# Nanobody design against an MJ1316 domain protein

The target is the MJ1316 RNA cyclic group end recognition domain-containing protein from the TACK group.

Target sequence: MKKAKVGSLVKNNTIAGILNKIKWSGEDLRSYAIVVVDRVSPTGIKEIPLSNNIAIKKDRLVVNEKVVIPIHRVVAVKKDGEVIWSRKTV

Starting nanobody: EVQLQESGGGLVQAGGSLRLSCAASGSLFGFLNMGWYRQAPGKQREVVAVIYGYGDTKYVDSVKGRFTISRDNAKNTVYLQMNSLKPEDTAVYYCNVIGSSRSGLAEWGKGTLVTVSS

Co-folded model of the target and the binder:
């Protein structure tokens, strides 16, 4: 069994899979948000509601057909304000 | 959502050293911009040092070269190493998420008192 390298990327299909499951679940997307790292934000992170139009690509999210976010920048998913998934730090 | 607890303060002679610790909760700690603040009697709380989620640090001029902010993301902890302490460093020291008052991400902790005697 091969050890994962230190700093190996979290599998993109894990977060993309979670987001696709939510998107196609029929649930109210207004109860969900993603958290991304954001150097412009004073806190260092930014919350983006899933009520936005989010296209899920292999390596990126496209928000409202304008803003491109590399998928590795997603660090958490929230439901009703509670973190239901978070990226592990390595 | 982030709970914060400061420790490590005390009484120290001028020229001495102390290391402050800030225990934080939450899975997002390693991505947050964190700061140490201080509030001297009769003064407003002021930022002293910042450590960004991406690792860079910033200091106010009065502490440059004497104070070092660092973090250990595995322990959800921020540190402030304070060397060459002066009486004017006497204050209650607090840690917090930068911008938390607007975001609601964290409440202020109780702080930790540092007293520097001459």
């Amino acid at each position: 069994m091969k050890k994962a390298k230190v700093g190996s990327l979290v599998k993109n299909n894990t977060i993309a899979g979670i987001l696709n499951k939510i998107k196609w679940s029929g649930e109210d997307l207004r109860s969900y948000a993603i958290v991304v790292v954001d150097r412009v934000s004073p806190t260092g992170i930014k919350e983006i509601p899933l009520s936005n139009n989010i296209a899920i690509k292999k390596d990126r999210l496209v928000v409202n057909e304008k803003v491109v976010i590399p998928i590795h920048r997603v660090v958490a998913v929230k439901k009703d304000g509670e973190v239901i998934w978070s990226r592990k730090t390595v | 959502e982030v709970q914060l607890q400061e420790s490590g303060g005390g009484l120290v002679q001028a020229g001495g050293s102390l290391r402050l610790s800030c225990a934080a909760s939450g899975s997002l700690f390693g991505f947050l911009n964190m700061g140490w603040y201080r509030q001297a009697p009769g003064k407003q709380r002021e930022v002293v040092a910042v450590i960004y989620g991406y690792g860079d640090t910033k200091y106010v001029d009065s502490v440059k070269g004497r104070f070092t902010i660092s973090r250990d993301n595995a322990k959800n902890t921020v540190y402030l190493q304070m060397n060459s302490l002066k009486p004017e460093d006497t204050a209650v020291y607090y840690c917090n998420v930068i911008g938390s008052s607007r975001s609601g991400l964290a409440e202020w902790g109780k702080g930790t008192l540092v007293t520097v005697s001459s």

All structures and binding changes here are a model's predictions for each variant, not measurements.

## 1. S27→M

Each mutant is compared with the reference, the best design so far, which is initially the starting nanobody. This edit puts methionine in place of binder S27, a CDR1 residue that only grazes target V83 and S86.

Predicted affinity falls, and S27 stays. The methionine does rest against target V83, so the contacts alone do not explain the loss.

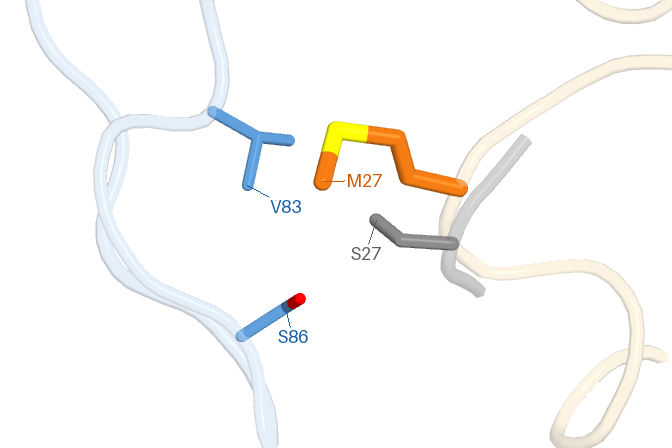
S27→M near target V83 and S86, with the old side chain in gray, the new one in orange and target residues in blue. Each close-up shows one of several predicted models, with close polar atoms joined by dashes; the text follows the consensus of the predictions, so the two can differ.

## 2. L32→R

Binder L32, in CDR1, lies against target I45, a strand residue. The edit replaces it with a long, positively charged arginine.

The calculation strongly disfavors this mutant, so L32 is retained. No reliable binding pose emerges. A likely reason is that a charged group makes a poor partner for the hydrocarbon side chain of target I45.

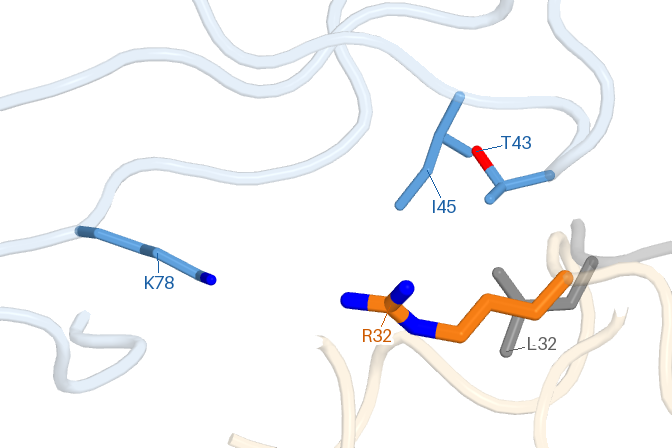
L32→R with target T43, I45 and K78.

## 3. L32→H

The same leucine, which touches target I45, now becomes histidine, a compact aromatic residue that is usually neutral.

Predicted affinity drops sharply, and the reference is unchanged. Again the binder cannot be placed with confidence. Both replacements are more polar than leucine, which suggests that target I45 needs a nonpolar partner, although shape may also matter.

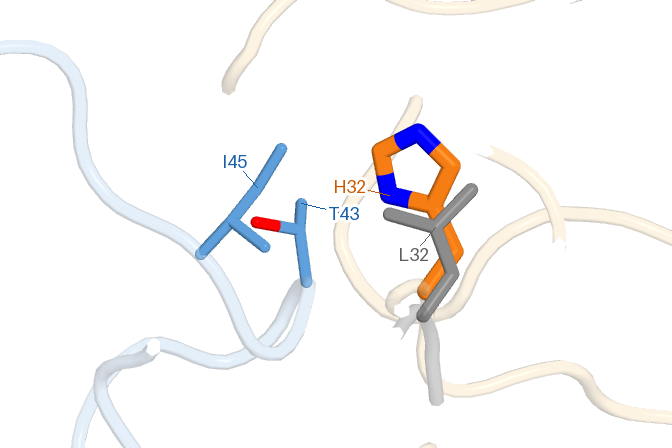
L32→H with target T43 and I45.

## 4. N33→T

Binder N33, in CDR1, meets a target loop. It hydrogen bonds to the backbone of target P42, rests against target T43 and shares a backbone-to-backbone hydrogen bond with that residue. Threonine is also polar, but shorter and branched at its beta carbon.

The edit is expected to hurt badly and is dropped. There is no trustworthy pose to inspect, but threonine may lack the reach and geometry with which asparagine engages the loop.

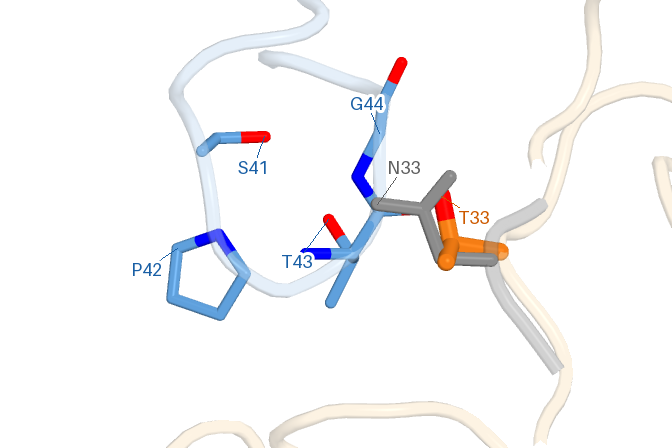
N33→T beside target S41, P42, T43 and G44.

## 5. N33→R

Arginine, rich in hydrogen bond donors, takes the place of the asparagine that bonds to target P42 and T43.

Predicted affinity falls steeply, so N33 remains. The model finds no convincing arrangement of the complex. With the two backbones close together here, there is probably little room for so long a side chain.

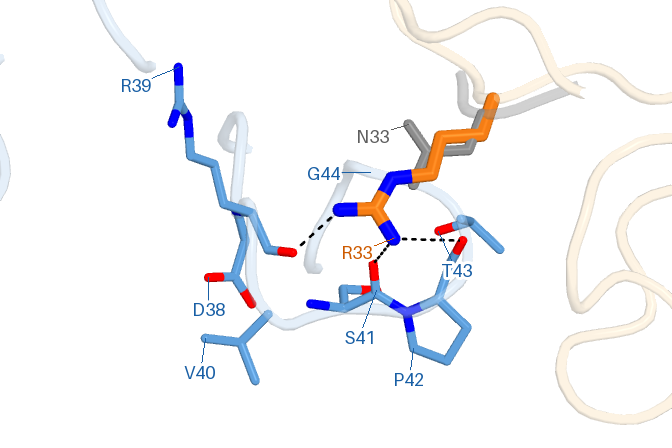
N33→R with the target stretch from D38 to G44.

## 6. Y54→L

In CDR2, binder Y54 leans on target R39. Leucine keeps some hydrophobic bulk but has neither the ring nor the hydroxyl.

This mutant is disfavored by the calculation and set aside. L54 still touches target R39, but binder F31 loses its contact with target V37. Tyrosine's flat, polar-tipped side chain may suit arginine better and help seat the neighboring loop.

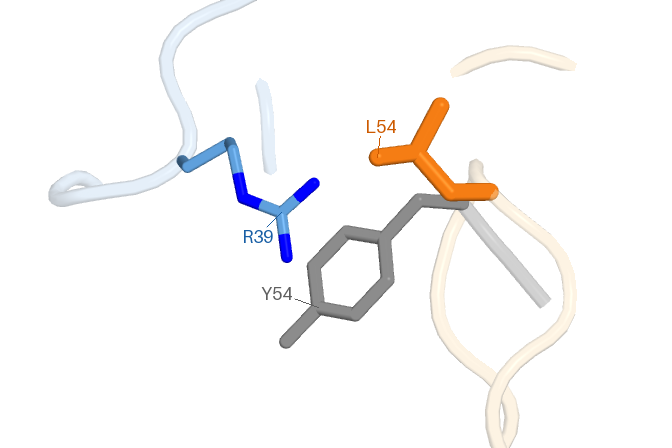
Y54→L next to target R39.

## 7. I98→D

Binder I98, in CDR3, sits against target P42. The edit substitutes a small, negatively charged aspartate.

Predicted affinity declines, and the edit is not kept. D98 makes only glancing contact with target P42 and T43. The likely cost is lost nonpolar packing on the proline ring, with no salt bridge to compensate.

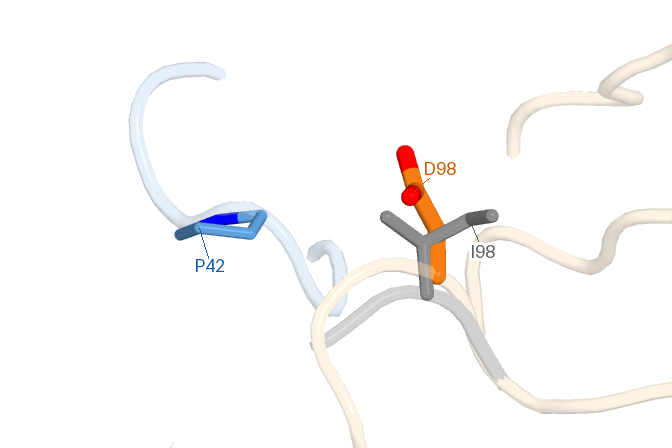
I98→D next to target P42.

## 8. N33→I

Binder N33, hydrogen bonded to the target backbone at P42 and T43, becomes isoleucine, which is similar in size but nonpolar.

The result is a large fall in predicted affinity, and asparagine stays. The pose is uncertain here too. Since threonine, arginine and isoleucine all fare badly, the site appears to depend on asparagine's particular combination of shape and amide chemistry.

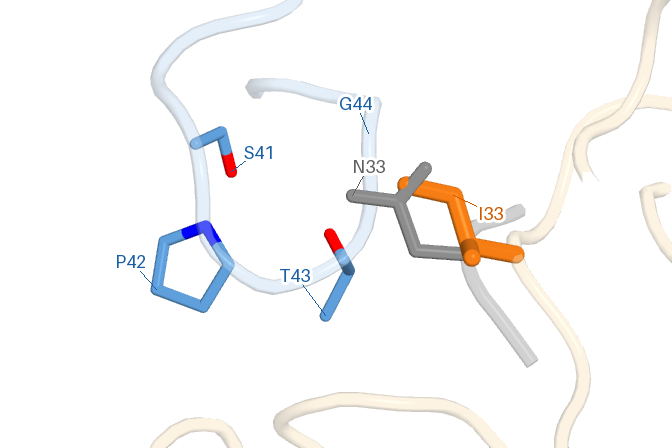
N33→I beside target S41, P42, T43 and G44.

## 9. Y54→F

This edit removes only the hydroxyl from binder Y54, the residue lying against target R39.

It is expected to hurt, so the reference keeps tyrosine. F54 maintains contact with target R39. The comparison points to a role for the hydroxyl, perhaps through its polarity, but the contacts show no hydrogen bond that would account for it.

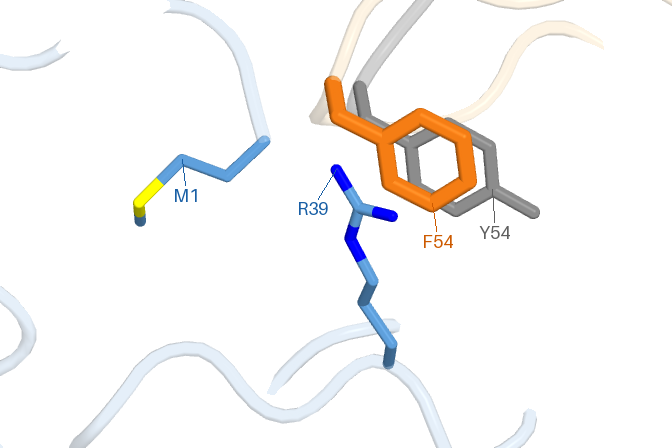
Y54→F with target M1 and R39.

## 10. Y54→D

Aspartate now replaces binder Y54, putting a negative charge where the ring meets the positive target R39.

Predicted affinity goes down, and the edit is discarded. D54 does form a salt bridge with target R39. That pairing apparently cannot make up for tyrosine's broad contact, perhaps because both charges must shed water to meet.

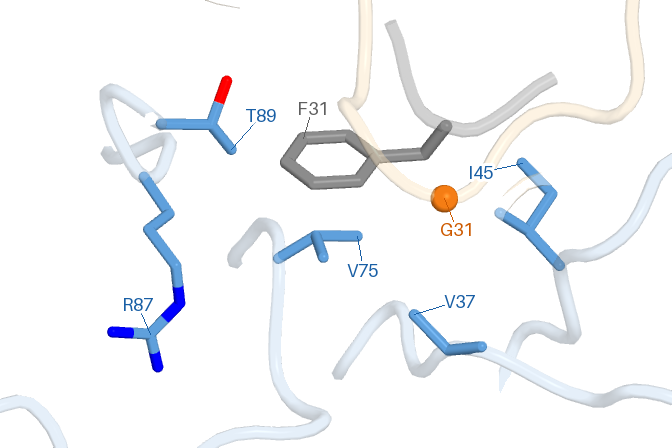
Y54→D next to target R39.

## 11. F31→G

Binder F31, in CDR1, touches target V37 and V75 on strands and target R87 and T89 in a loop. Glycine removes its side chain entirely.

The calculation weighs heavily against this mutant, and F31 stays. No dependable pose remains. The ring probably serves as an anchor, covering the valines and the nonpolar parts of the loop residues, and glycine may also loosen CDR1.

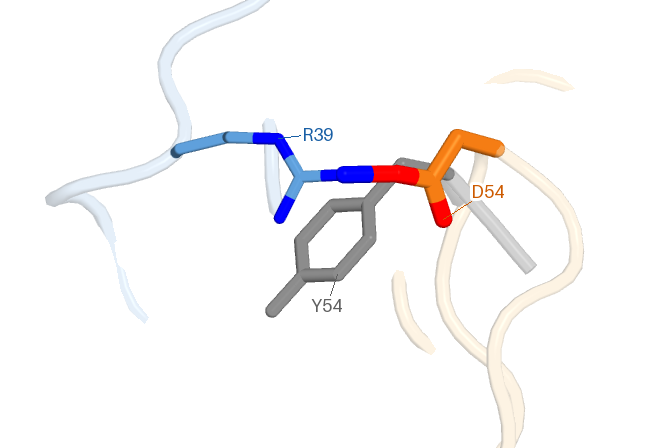
F31→G with target V37, I45, V75, R87 and T89.

## 12. G53→Y

Binder G53, in CDR2, has no consistent contact with the target. The edit installs a large aromatic tyrosine.

Predicted affinity rises, and this mutant becomes the reference. Y53 reaches target V37, R39 and G44. It probably fills space that glycine leaves empty, joining the valine surface and the adjacent target loop into one contact patch.

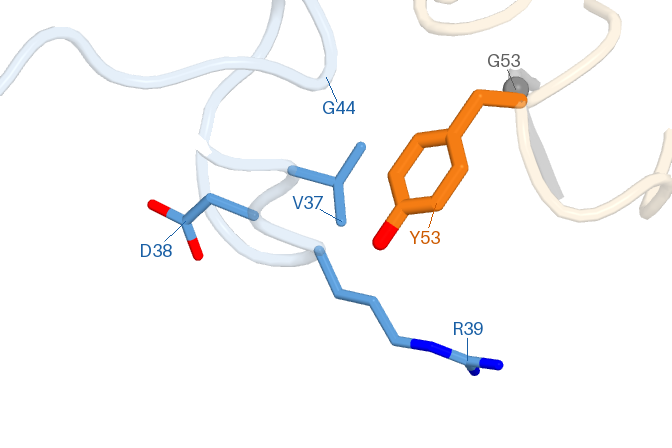
G53→Y with target V37, D38, R39 and G44.

## 13. I98→P

With Y53 in place, binder I98, which lies against target P42, becomes proline, whose ring restricts the backbone.

The calculation favors the edit, and it joins Y53 in the reference. P98 keeps the contact with target P42 and gains a backbone-to-backbone hydrogen bond with target T43. Proline has no amide hydrogen, so its carbonyl must be the acceptor. The ring plausibly holds CDR3 in a shape that presents this carbonyl while preserving nonpolar packing.

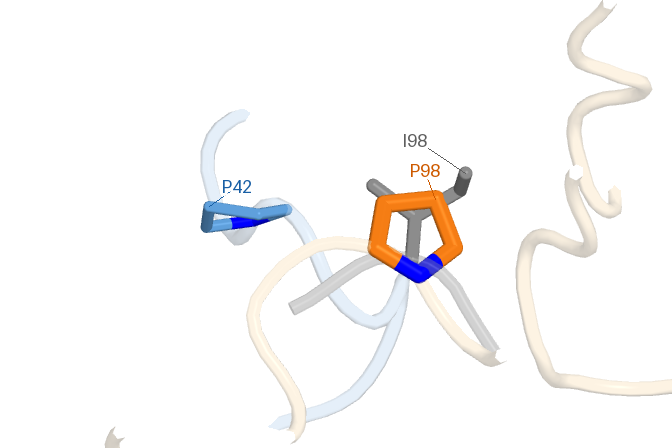
I98→P next to target P42.

## 14. Y54→R

Binder Y54 now shares target R39 with its neighbor Y53. The edit turns Y54 into arginine.

Predicted affinity plunges, and Y54 is retained. R54 still touches target R39, but brings two positive charges close together, and binder Y53 loses its contacts with target R39 and G44. Repulsion, added to the loss of tyrosine, likely disturbs the wider CDR2 patch.

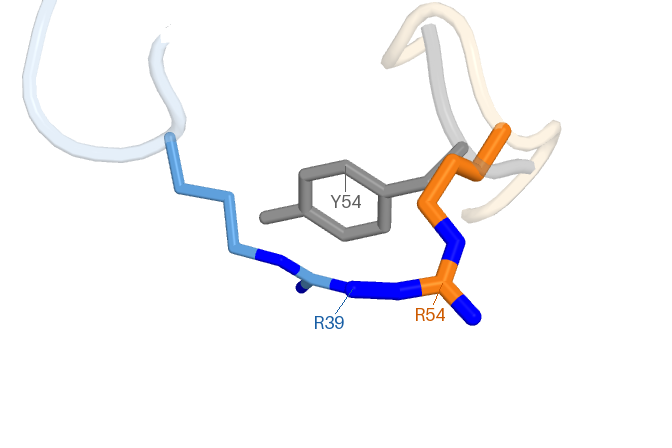
Y54→R next to target R39.

## 15. G30→P

Binder G30, in CDR1, just brushes target T89. The edit exchanges flexible glycine for rigid proline.

This is expected to help, and P30 is carried forward with Y53 and P98. The proline now sits against target T89. The gain may come from this added contact, from steadying the loop beside binder F31, or from both.

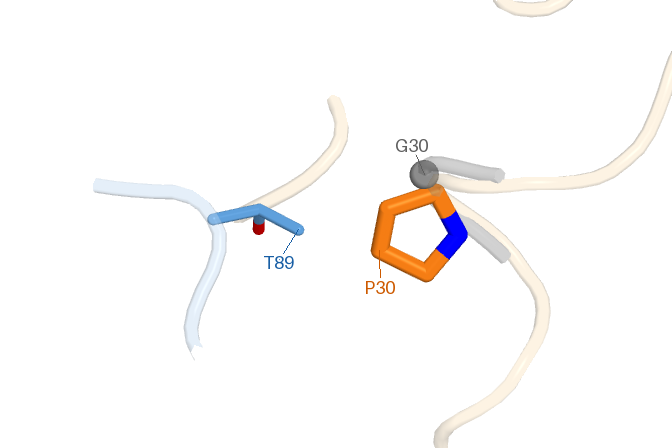
G30→P next to target T89.

## 16. P98→F

Binder P98 touches target P42 and bonds to the backbone of target T43. Phenylalanine offers a larger hydrophobic surface and a freer backbone.

The mutant is disfavored by the calculation, so P98 stays. F98 only skims target P42 and T43, and the hydrogen bond disappears, although binder L105 gains a contact with target I45. A compact nonpolar shape seems to matter more here than added bulk.

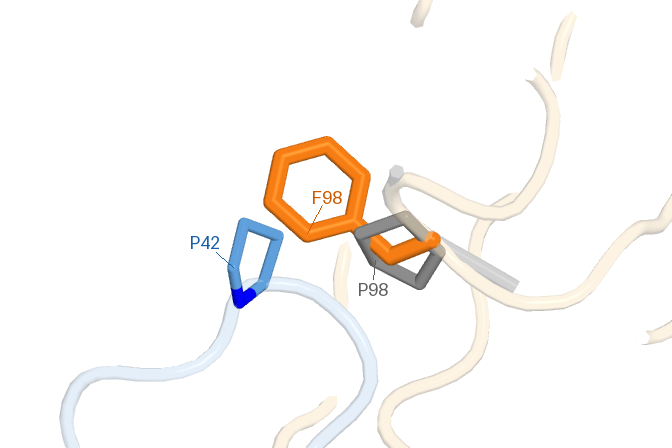
P98→F next to target P42.

## 17. F31→W

Binder F31, nestled among target V37, V75, R87 and T89, becomes the larger tryptophan.

Predicted affinity is essentially unchanged, and the reference keeps F31. W31 contacts the same target residues. The site appears to need a sizable side chain and to accept either ring, with no evident benefit from the extra area.

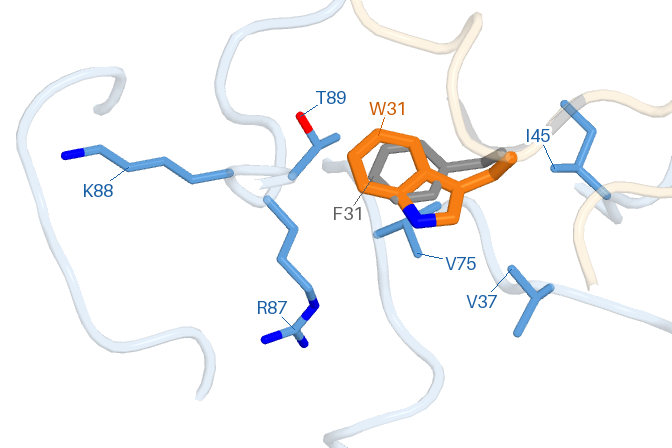
F31→W with target V37, I45, V75, R87, K88 and T89.

## 18. Y53→M

Binder Y53 spans target V37, R39 and G44. The edit replaces it with a flexible, nonpolar methionine.

Predicted affinity falls, leaving Y53 in place. M53 holds on to target V37 but loses target R39 and G44. A slender chain probably cannot cover strand and loop together as tyrosine does.

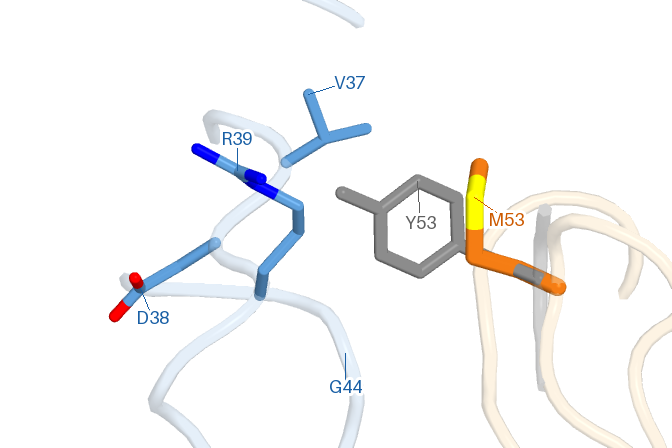
Y53→M with target V37, D38, R39 and G44.

## The final design and what the target wants

The best design is G30→P + G53→Y + I98→P, with each edit favored in its own step. Its predicted affinity is far above that of the start, and its interface is modelled with confidence.

Final nanobody: EVQLQESGGGLVQAGGSLRLSCAASGSLFPFLNMGWYRQAPGKQREVVAVIYYYGDTKYVDSVKGRFTISRDNAKNTVYLQMNSLKPEDTAVYYCNVPGSSRSGLAEWGKGTLVTVSS

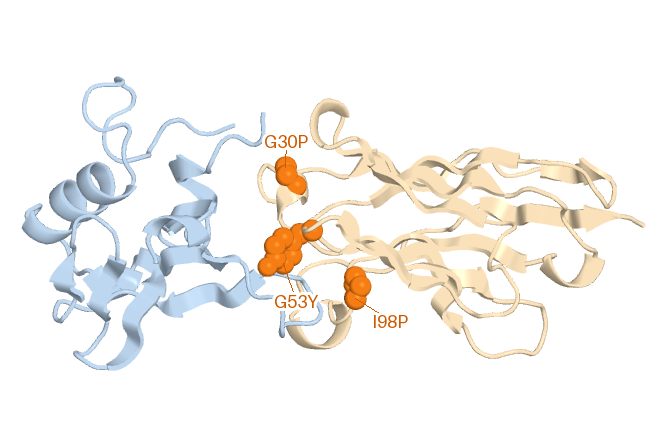
The whole final complex, with the target in pale blue, the binder in pale orange and the side chains that differ from the start as orange spheres.

In CDR1, the predictions favor a phenylalanine or tryptophan at binder position 31, over target V37, V75, R87 and T89. They also favor nonpolar L32 against target I45, and N33 bonded to the target backbone at P42 and T43. Proline at binder position 30 adds packing on target T89.

In CDR2, they favor tyrosines at both 53 and 54, the first spanning target V37, R39 and G44 and the second lying against target R39. In CDR3, they favor proline at 98, which engages target P42 and T43, while binder V97 and L105 also rest on target T43.

The edits most strongly disfavored are removing the ring at binder position 31, putting polar or charged residues at 32, replacing N33, and placing a positive charge at 54 opposite target R39. Smaller predicted losses come from methionine at 27 or 53, the other replacements tried at 54, and aspartate or phenylalanine at 98. Overall, the predictions favor closely fitting nonpolar and aromatic side chains around hydrogen bonds to the target's loop backbone.